The target was a DUF1963 domain-containing protein from Streptomyces.

Target sequence: MRTVLGACDFASVGPRRHKDWAQDVTAVMARSVEDPRSWRGHDLWPAAARPGGAGPSYPFVPYEAGELRQYLYPLRPEPAAWRLISLLDAGFDATRIPDIEGRRYELLGEARCVLGRFGPHADFYTNFDDFFEEADSNPMRPQGSFECIGELDLDCGLVAVSDDEVGVFWSFAEL

Starting antibody Fv (H: heavy, L: light, each numbered sequentially; target residues carry no prefix): VH: EVQLVESGGGLMRPGGSLKLSCAASGFTLSKSDASWVRQTPEKRLEWVAYITPVWGDIYYADTEKGRFTISRDNAKNTLYLQLSSLKIEDTAMYYCVRSELNRRRVKYWGQGTSVTVSS VL: DIKMTQSPSSMYASLGERVTFTCKASQDINHRLSWFQQRPGKSPKTLIYRSTRLKDGVPSRFSGSGSGQDYSLTISSLEYEDMGVYFCLQSRKVHRTFGGGTKLELK

The two are predicted to dock like this:
């Protein structure tokens, strides 16, 4: 029985210090900043759990900010909530979550609570390139392509950006 | 070593059917975008169909819609293309193409199998 | 569908020359562009992926550049083995499309 945050292999928030938010996102991924509100987050790869020789961004590839942005696509708040919920499924398909229709309100409430930290004007991004416009897409299982940014077989997640903070909520799978 | 070996091409009459195969080795086919691409006698390349990794979504080119079927047999590590209701304009060299999973997106091509449709 | 226009359609060049081929997309493809080389009688092989990145084993005389709608492939010093046809491919949208090709011949 896992929560939306418990489904994230990596969940961390850092301060916004640059006009280019991707610089702040790369700092969070590199574990070079701490949460301004002292939240510990979730991280399956503390230094001792990383492979020998792996850098501080593992399992993220240490992209430069400009390159990282090429893998990220904007989402409206409702699709962003479903992006987080989808991390409960090993293939990142929310329709495969057991009893998804019975759990819908609970999971949306949890996801909206996570996203609410970033305020009503936050921007959200994902590494899933939706082939269709959001109005014509099913946010629980959009048709598109993963733009993986990690060292493992598959990864999917959400970046949240506000004036003050950036959040990274990510999961990884081996196929 | 990554290898893609196509087979099953031949000489066909219009209206016929043919099943092409692509045997993959050196990688797991279900972890890749797997595609069929054809090259016409005029040397133009056309993407015919593909199947996505993980979710297995299938996409076809508009011009062949409904006549071709892509499928994958994971146990045999083999990609298929069923060609039906063949037309003269389906004459081409058919290549199996796969993309590496995710961040590199490198495309690997087979040697091709020839399909000729004539009266 | 995204239309890919390659220029020139053919060219002659001498050994050691610098040559550049262009590929223009009808809309922004955000670096989802590959370059392929097809030698006479052979299947295509990948040279460049993600617009600028060399596939392992491809000689460093090849380079890719561009962004948005406009992309280029450059051979810094042409060698005999570089004869053939060069194709670009966009993979930004579901209907993946190729350019018409550039045929490179030695003088």
């Amino acid at each position: 029985m896992r929560t939306v945050l418990g489904a994230c292999d990596f969940a961390s928030v850092g301060p916004r210090r640059h006009k280019d938010w991707a610089q702040d996102v790369t700092a969070v991924m590199a574990r070079s900043v701490e949460d301004p509100r002292s939240w510990r987050g979730h991280d399956l790869w503390p230094a001792a759990a990383r492979p020998g020789g792996a850098g501080p961004s593992y399992p993220f590839v240490p992209y430069e900010a400009g390159e990282l942005r090429q893998y990220l696509y904007p989402l409206r708040p409702e699709p962003a909530a479903w992006r987080l919920i989808s991390l409960l499924d090993a293939g990142f398909d929310a329709t495969r979550i057991p009893d998804i229709e019975g759990r819908r309100y609970e999971l949306l409430g949890e996801a909206r609570c996570v996203l609410g930290r970033f305020g009503p004007h936050a921007d959200f991004y994902t590494n899933f390139d939706d082939f269709f416009e959001e109005a014509d897409s099913n946010p629980m299982r959009p048709q598109g392509s993963f733009e993986c940014i990690g060292e493992l077989d598959l990864d999917c997640g959400l970046v949240a950006v506000s004036d003050d903070e950036v959040g990274v909520f990510w999961s990884f799978a081996e196929l | 070593e990554v290898q893609l070996v196509e087979s099953g091409g031949g000489l066909m009459r219009p209206g016929g059917s043919l099943k092409l195969s692509c045997a993959a080795s050196g990688f797991t086919l279900s972890k890749s975008d797997a595609s069929w691409v054809r090259q016409t006698p005029e040397k133009r390349l056309e993407w015919v169909a593909y199947i996505t990794p993980v979710w297995g979504d299938i996409y076809y080119a508009d011009t062949e819609k409904g006549r071709f079927t892509i499928s994958r047999d994971n146990a045999k590590n083999t990609l298929y293309l069923q060609l039906s209701s063949l037309k003269i304009e389906d004459t081409a060299m058919y290549y199996c193409v796969r993309s590496e999973l995710n961040r590199r997106r490198v495309k690997y091509w087979g040697q091709g199998t020839s399909v000729t449709v004539s009266s | 569908d995204i239309k890919m226009t390659q220029s020139p359609s053919s060219m002659y060049a001498s050994l050691g020359e610098r040559v550049t081929f262009t590929c223009k997309a009808s809309q922004d493809i955000n670096h989802r562009l590959s370059w392929f080389q097809q030698r006479p009688g052979k299947s295509p092989k990948t040279l460049i992926y993600r617009s600028t990145r060399l596939k392992d084993g491809v000689p460093s005389r090849f380079s890719g550049s561009g962004s948005g709608q406009d992309y280029s492939l450059t051979i810094s010093s042409l060698e005999y083995e570089d004869m053939g046809v060069y194709f670009c491919l966009q993979s930004r949208k579901v209907h993946r499309t190729f350019g018409g090709g550039t045929k490179l011949e030695l003088k």

All structures and effects on binding were computed predictions, not measurements.

The first trial made H:Leu101Val in CDR-H3, where the leucine only grazed Asp153 and Leu175. The variant was expected to bind about as well as the start, which remained the running best. Valine still brushed Asp153, so shortening this loosely engaged side chain probably cost little.

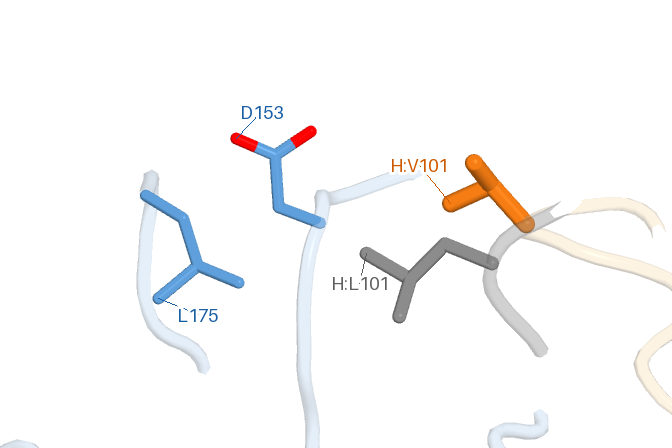
H:Leu101Val beside Asp153 and Leu175, with the old side chain gray, the new one orange and target residues blue. Dashes in these pictures mark polar contacts in a single prediction; the text goes by what most predictions agree on, which may be fewer bonds.

Trial 2 combined H:Trp55Glu, H:Arg103Leu and L:Arg50Glu. The CDR-H2 tryptophan had hydrogen-bonded to the Gly91 backbone and lain against Asp93, Phe128, Arg141, Pro142 and Phe146. H:Arg103 had contacted Val61 and paired with Glu151, and L:Arg50 had contacted Tyr71 and paired with Glu147. A far weaker binder was expected, and the mutations were dropped. No reliable complex emerged. Removing a large aromatic and adding negative charge against an acidic surface could both have contributed.

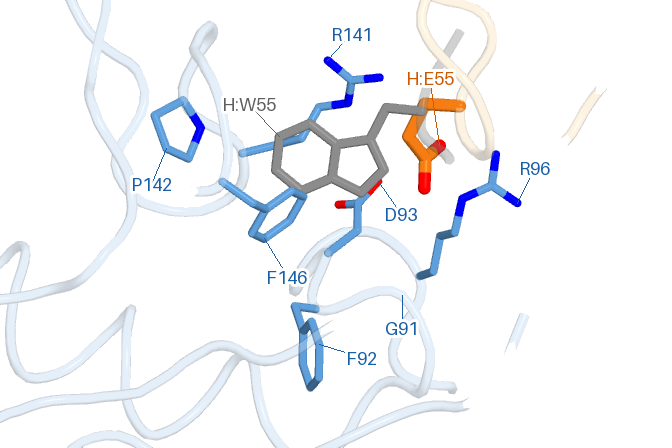
H:Trp55Glu, overlaid on the earlier pose, near Gly91, Arg141, Pro142 and Phe146.

Trial 3 made L:His31Tyr, at a CDR-L1 position resting against Gln70. This was expected to be a stronger binder and became the running best. Tyrosine kept the same partner, and its larger ring may have covered the glutamine better.

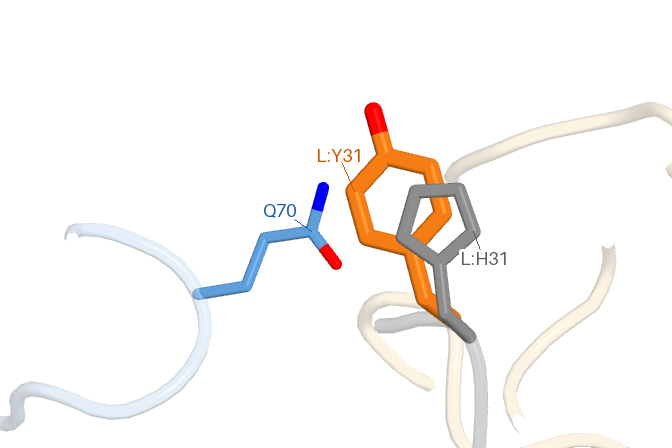
L:His31Tyr beside Gln70.

In trial 4, L:Arg92Leu replaced a CDR-L3 arginine salt-bridged to Asp129. The variant, expected to be a much weaker binder, was discarded. Leucine only skimmed Asp129 and Phe131, while H:Arg103 traded its Glu151 salt bridge for contacts with Tyr63 and the Tyr71 backbone. Asp129 apparently needed a positive partner.

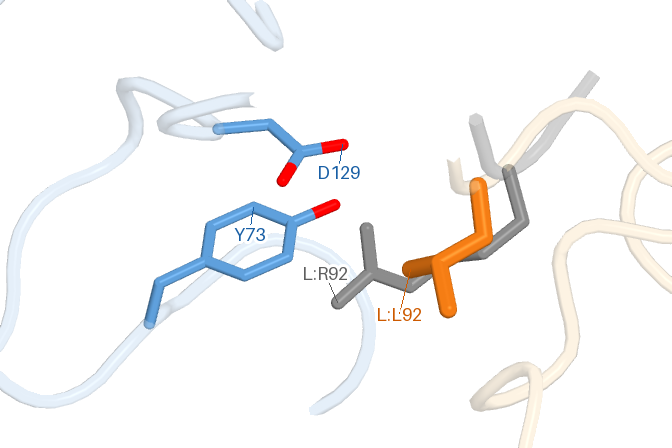
L:Arg92Leu with Tyr73 and Asp129.

Trial 5 brought together H:Tyr59Leu, L:Arg53Ser and L:Arg92Tyr. H:Tyr59 had leaned on Phe131 and Phe132, and the arginines had paired with Glu67 and Asp129, respectively. The combination was expected to bind far more weakly and was not kept. Its placement on the target was uncertain. Given trial 4, losing L:Arg92 might have been enough, although the other mutations could have added to the loss.

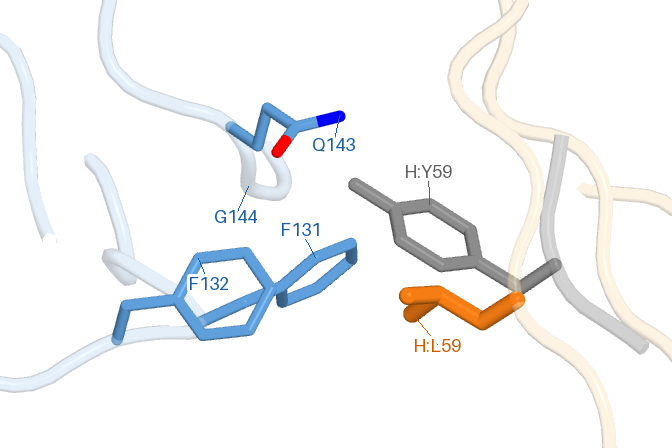
H:Tyr59Leu near Phe131, Phe132 and Gln143.

Trial 6 paired H:Trp55Tyr, at the position contacting Gly91, Phe128 and Phe146, with L:Asn30His, where asparagine lightly touched Gln70. A much weaker binder was expected, and both were set aside. The model found no dependable binding arrangement. Tyrosine lacks the indole's breadth and its NH donor, a plausible cause, though the histidine was not tested separately.

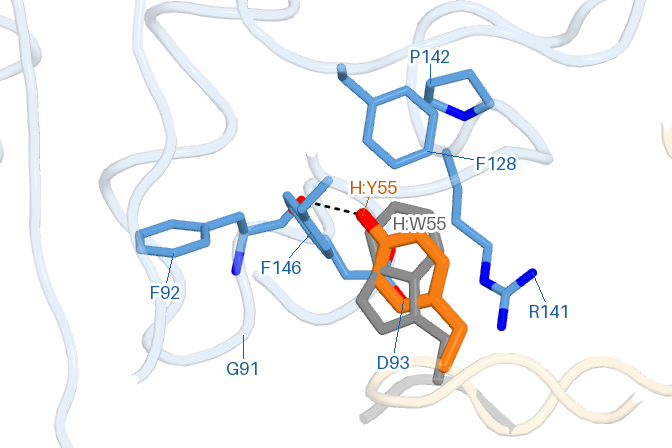
H:Trp55Tyr among Gly91, Phe128, Pro142 and Phe146.

Trial 7 introduced H:Trp55Arg, H:Leu101Ile and L:Arg50Leu. The tryptophan held its usual site, the leucine sat loosely near Phe146, Asp153 and Leu175, and L:Arg50 engaged Tyr71 and Glu147. This variant was expected to be far weaker than the running best, which stood. It could not be placed with confidence. That had now happened with every replacement of H:Trp55, suggesting an anchoring role, although other mutations always came along.

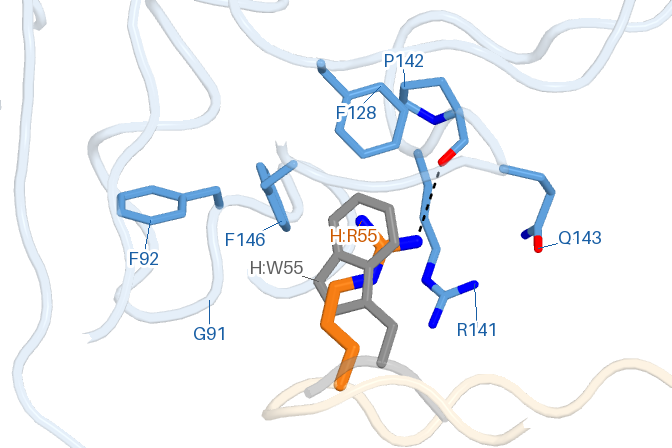
H:Trp55Arg near Gly91, Phe128, Arg141 and Phe146.

Trial 8 made H:Arg103Pro and L:Arg32Glu. H:Arg103 had met Val61 and Glu151, while L:Arg32 had hydrogen-bonded to Tyr73 and the Gln70 backbone and salt-bridged to Glu147. The pair was expected to give a far weaker binder and was rejected. Proline settled against Tyr63 and Ile149, and L:Asn30 picked up the Gln70 backbone. Glutamate kept the Tyr73 bond but sat close to Asp129 and Glu147, making charge repulsion the likeliest explanation.

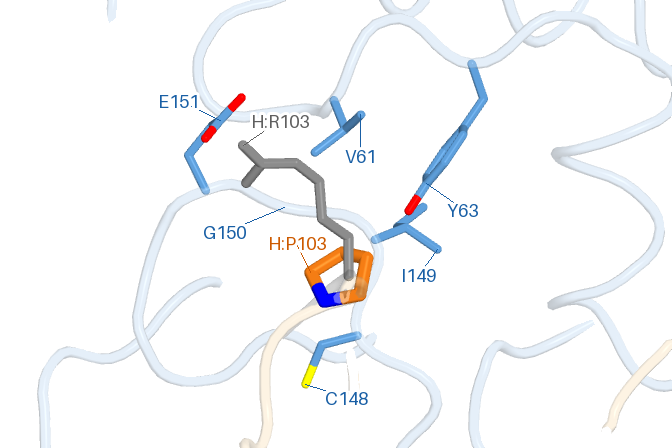
H:Arg103Pro with Val61, Tyr63, Ile149 and Glu151.

Trial 9 exchanged the tyrosine lying against Gln70 through L:Tyr31Arg. The result was expected to be a weaker binder, so tyrosine stayed. Arginine made only glancing contact with Gln70, and neighboring L:Arg32 lost its Glu147 salt bridge, though H:Tyr59 gained contact with Gln143. A ring seemed to suit this position better than a flexible cation.

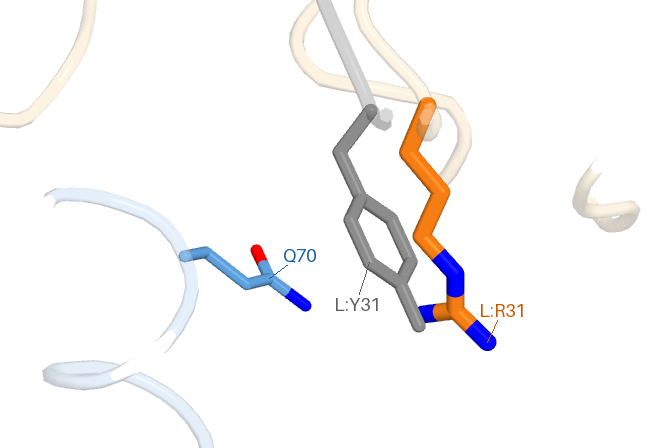
L:Tyr31Arg beside Gln70.

Trial 10 tested L:Arg50Pro in CDR-L2, where arginine touched Tyr71 and paired with Glu147. Expected binding was essentially unchanged, and the running best kept its arginine. Proline made no lasting contact. L:Arg32 gained a salt bridge to Asp129, perhaps compensating, while H:Arg103 lost its own to Glu151. L:Arg50 thus looked dispensable, and a less likely culprit in trials 2 and 7.

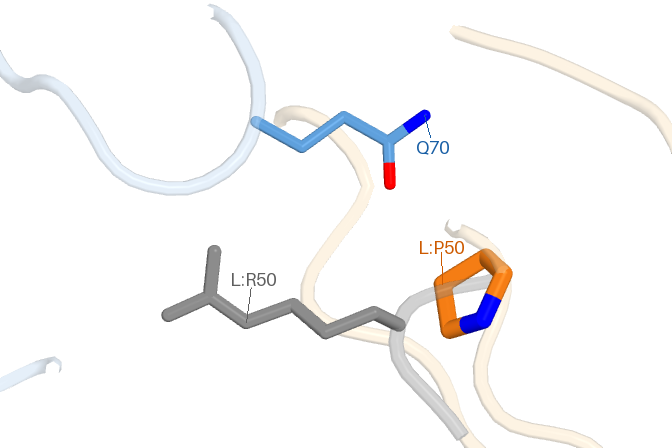
L:Arg50Pro near Gln70, with the old binder overlaid on the new pose.

Trial 11 combined H:Asn102Ser, L:Arg53His and L:Val94His. The asparagine had brushed Cys148, Gly150 and Leu152, the arginine had paired with Glu67, and the valine had touched Phe131. Together they were expected to make a stronger binder, and all were carried forward. Serine had no persistent partner, L:His53 hydrogen-bonded to Glu67, and L:His94 reached both Phe131 and Phe132. L:Arg50 also gained a hydrogen bond to Tyr71. Broader aromatic packing may have helped, but no mutation was isolated.

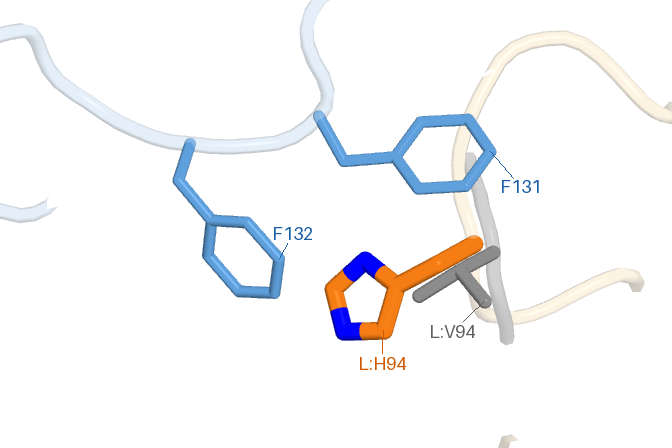
L:Val94His with Phe131 and Phe132.

Trial 12 made H:Tyr50Pro at the start of CDR-H2, where tyrosine had only slight contact with Phe131. The variant was expected to be a far weaker binder and was abandoned. No convincing complex was obtained. So small a contact did not explain this; proline may have distorted the strand leading to H:Trp55.

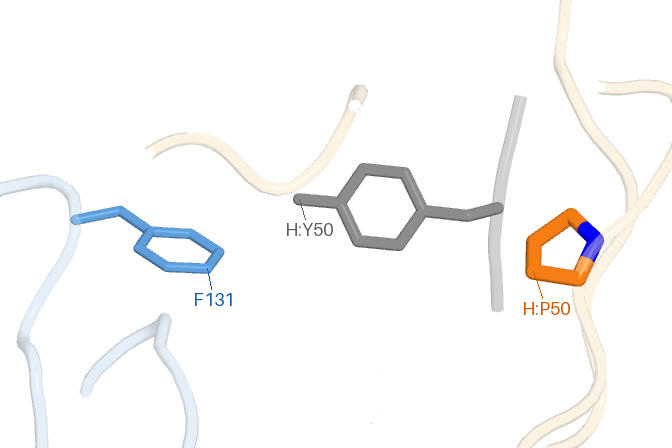
H:Tyr50Pro near Phe131.

Trial 13 paired H:Arg103Pro with L:Asn30Lys. At this stage the arginine lay against Val61 and Tyr63, and the asparagine hydrogen-bonded to the Gln70 backbone. A stronger binder was expected, and it became the running best. Proline met Tyr71, while lysine bonded to the Leu72 backbone and lay along Tyr73. H:Ser102 gained a hydrogen bond to the Cys148 backbone, and H:Arg105 a salt bridge to Glu147. Either mutation could have been responsible, but proline's acceptance here pointed further toward L:Arg32Glu as the problem in trial 8.

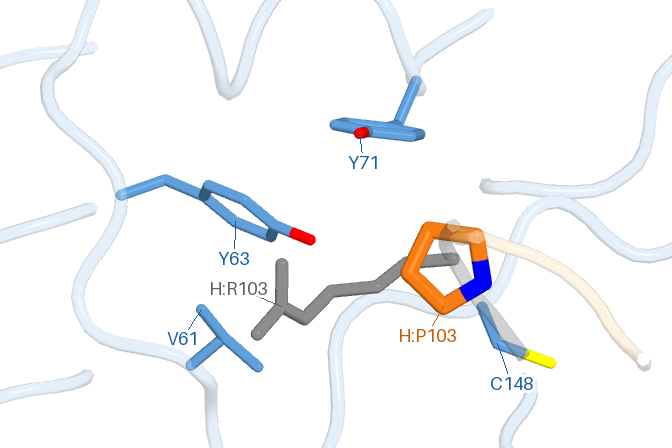
H:Arg103Pro with Val61, Tyr63, Tyr71 and Cys148.

In trial 14, H:Asp57Ser replaced the CDR-H2 aspartate that paired with Arg141. This mutation was expected to yield a much weaker binder and was not retained. The binding position became uncertain. Short, neutral serine could not form the salt bridge, which probably helped secure the site shared with H:Trp55.

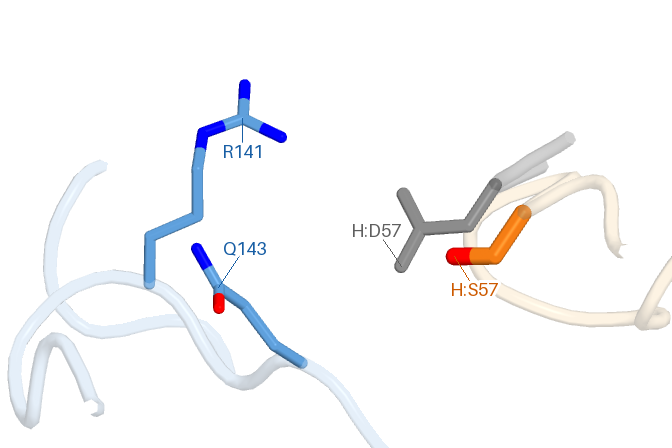
H:Asp57Ser near Arg141 and Gln143.

Trial 15 made H:Pro103Asp, replacing the ring that rested on Tyr71. The variant was expected to be far weaker as a binder, and proline remained. Aspartate found no stable partner. H:Ser102 lost its Cys148 bond, and H:Arg105 gave up hydrogen bonds to Ser145 and the Phe146 backbone while engaging Tyr71. L:Arg32 gained contact with Tyr73. A negative charge near Glu147 and Glu151, together with a looser loop, may have unsettled CDR-H3.

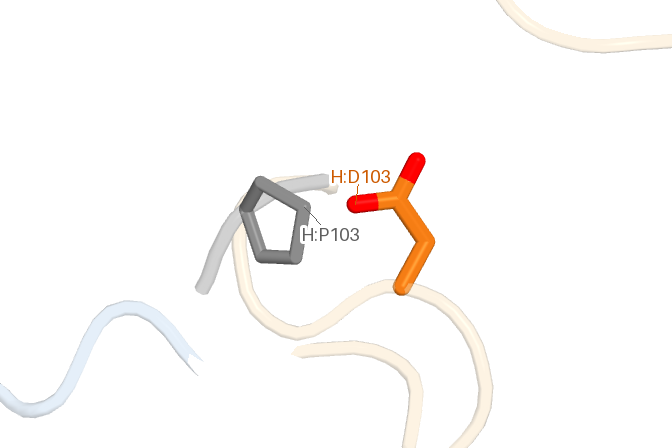
H:Pro103Asp, with the old binder overlaid on the new pose and no target residue close enough to draw.

Trial 16 tested L:Lys93Ser in CDR-L3, where lysine hovered near Asp130, Phe131 and Glu133. A weaker binder was expected, leaving the running best unchanged. Serine merely grazed Phe131. Elsewhere, H:Pro103 lost Tyr71, H:Arg105 lost Ser145 and L:Lys30 lost Tyr73. Even without tight contact, the lysine's charge had probably complemented the nearby acids.

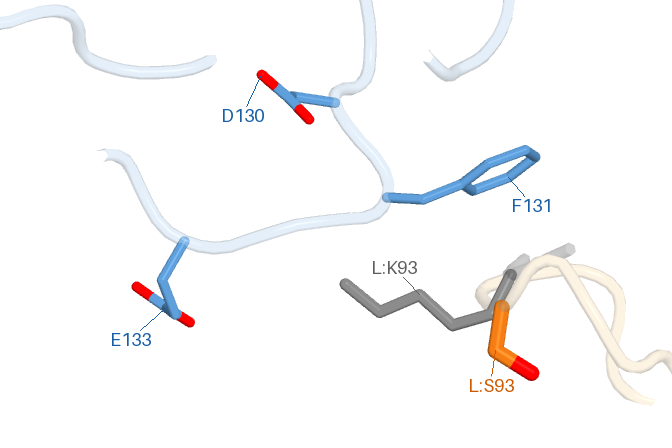
L:Lys93Ser with Asp130, Phe131 and Glu133.

Trial 17 made H:Pro53Val, at a CDR-H2 position with no consistent target contact. The variant was expected to be a stronger binder and was adopted. Valine just reached Leu175, H:Leu101 now rested against that residue too, and L:Arg32 gained packing with Glu147. The benefit may have been largely indirect, through better seating of the loops.

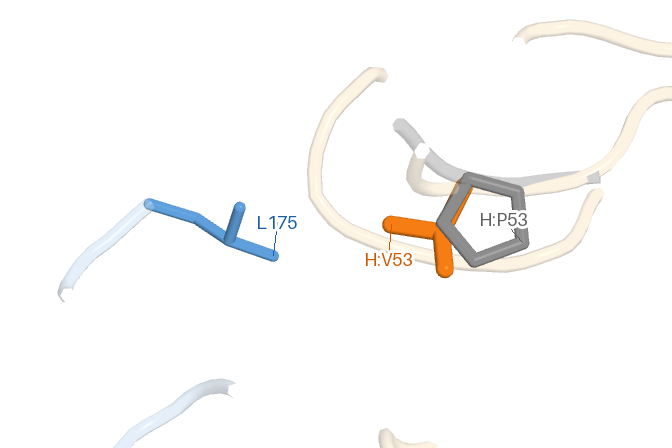
H:Pro53Val near Leu175.

That design was the best overall, with a confidently modelled interface, and was expected to be a far stronger binder than the start. It carried H:Pro53Val, H:Asn102Ser, H:Arg103Pro, L:Asn30Lys, L:His31Tyr, L:Arg53His and L:Val94His.

Final sequence: VH: EVQLVESGGGLMRPGGSLKLSCAASGFTLSKSDASWVRQTPEKRLEWVAYITVVWGDIYYADTEKGRFTISRDNAKNTLYLQLSSLKIEDTAMYYCVRSELSPRRVKYWGQGTSVTVSS VL: DIKMTQSPSSMYASLGERVTFTCKASQDIKYRLSWFQQRPGKSPKTLIYRSTHLKDGVPSRFSGSGSGQDYSLTISSLEYEDMGVYFCLQSRKHHRTFGGGTKLELK

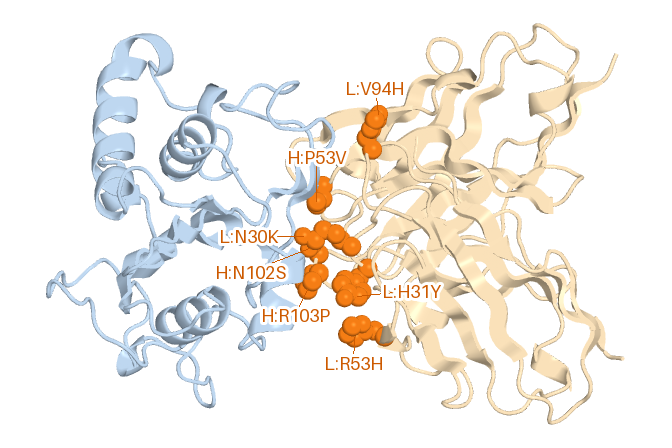
The final complex, with the target pale blue, the binder pale orange and side chains that differ from the start as orange spheres.

Against this target, the predictions favored keeping H:Trp55 against Phe128, Pro142 and Phe146, with acidic H:Asp57 beside it to engage Arg141. The target's acidic residues called for positive side chains: L:Arg92 for Asp129, L:Lys93 near Glu133, and L:Arg32 and H:Arg105 for Glu147. Rings suited the exposed surfaces, with L:Tyr31 on Gln70, H:Pro103 on Tyr71, and H:Tyr59 and L:His94 on Phe131. Aliphatic residues at H:53 and H:101 suited Leu175. The support for H:Trp55, H:Tyr59, L:Arg32 and L:His94 came from contacts and combined mutations, and that for H:Arg105 from contacts alone.

The predictions disfavored acids at H:103 or L:32, arginine at L:31, proline at H:50, and loss of charge at H:57, L:92 or L:93. Contacts alone were an imperfect guide, since salt-bridged L:Arg50 could be replaced with little predicted effect, whereas the lightly engaged H:Tyr50 and L:Lys93 appeared to matter.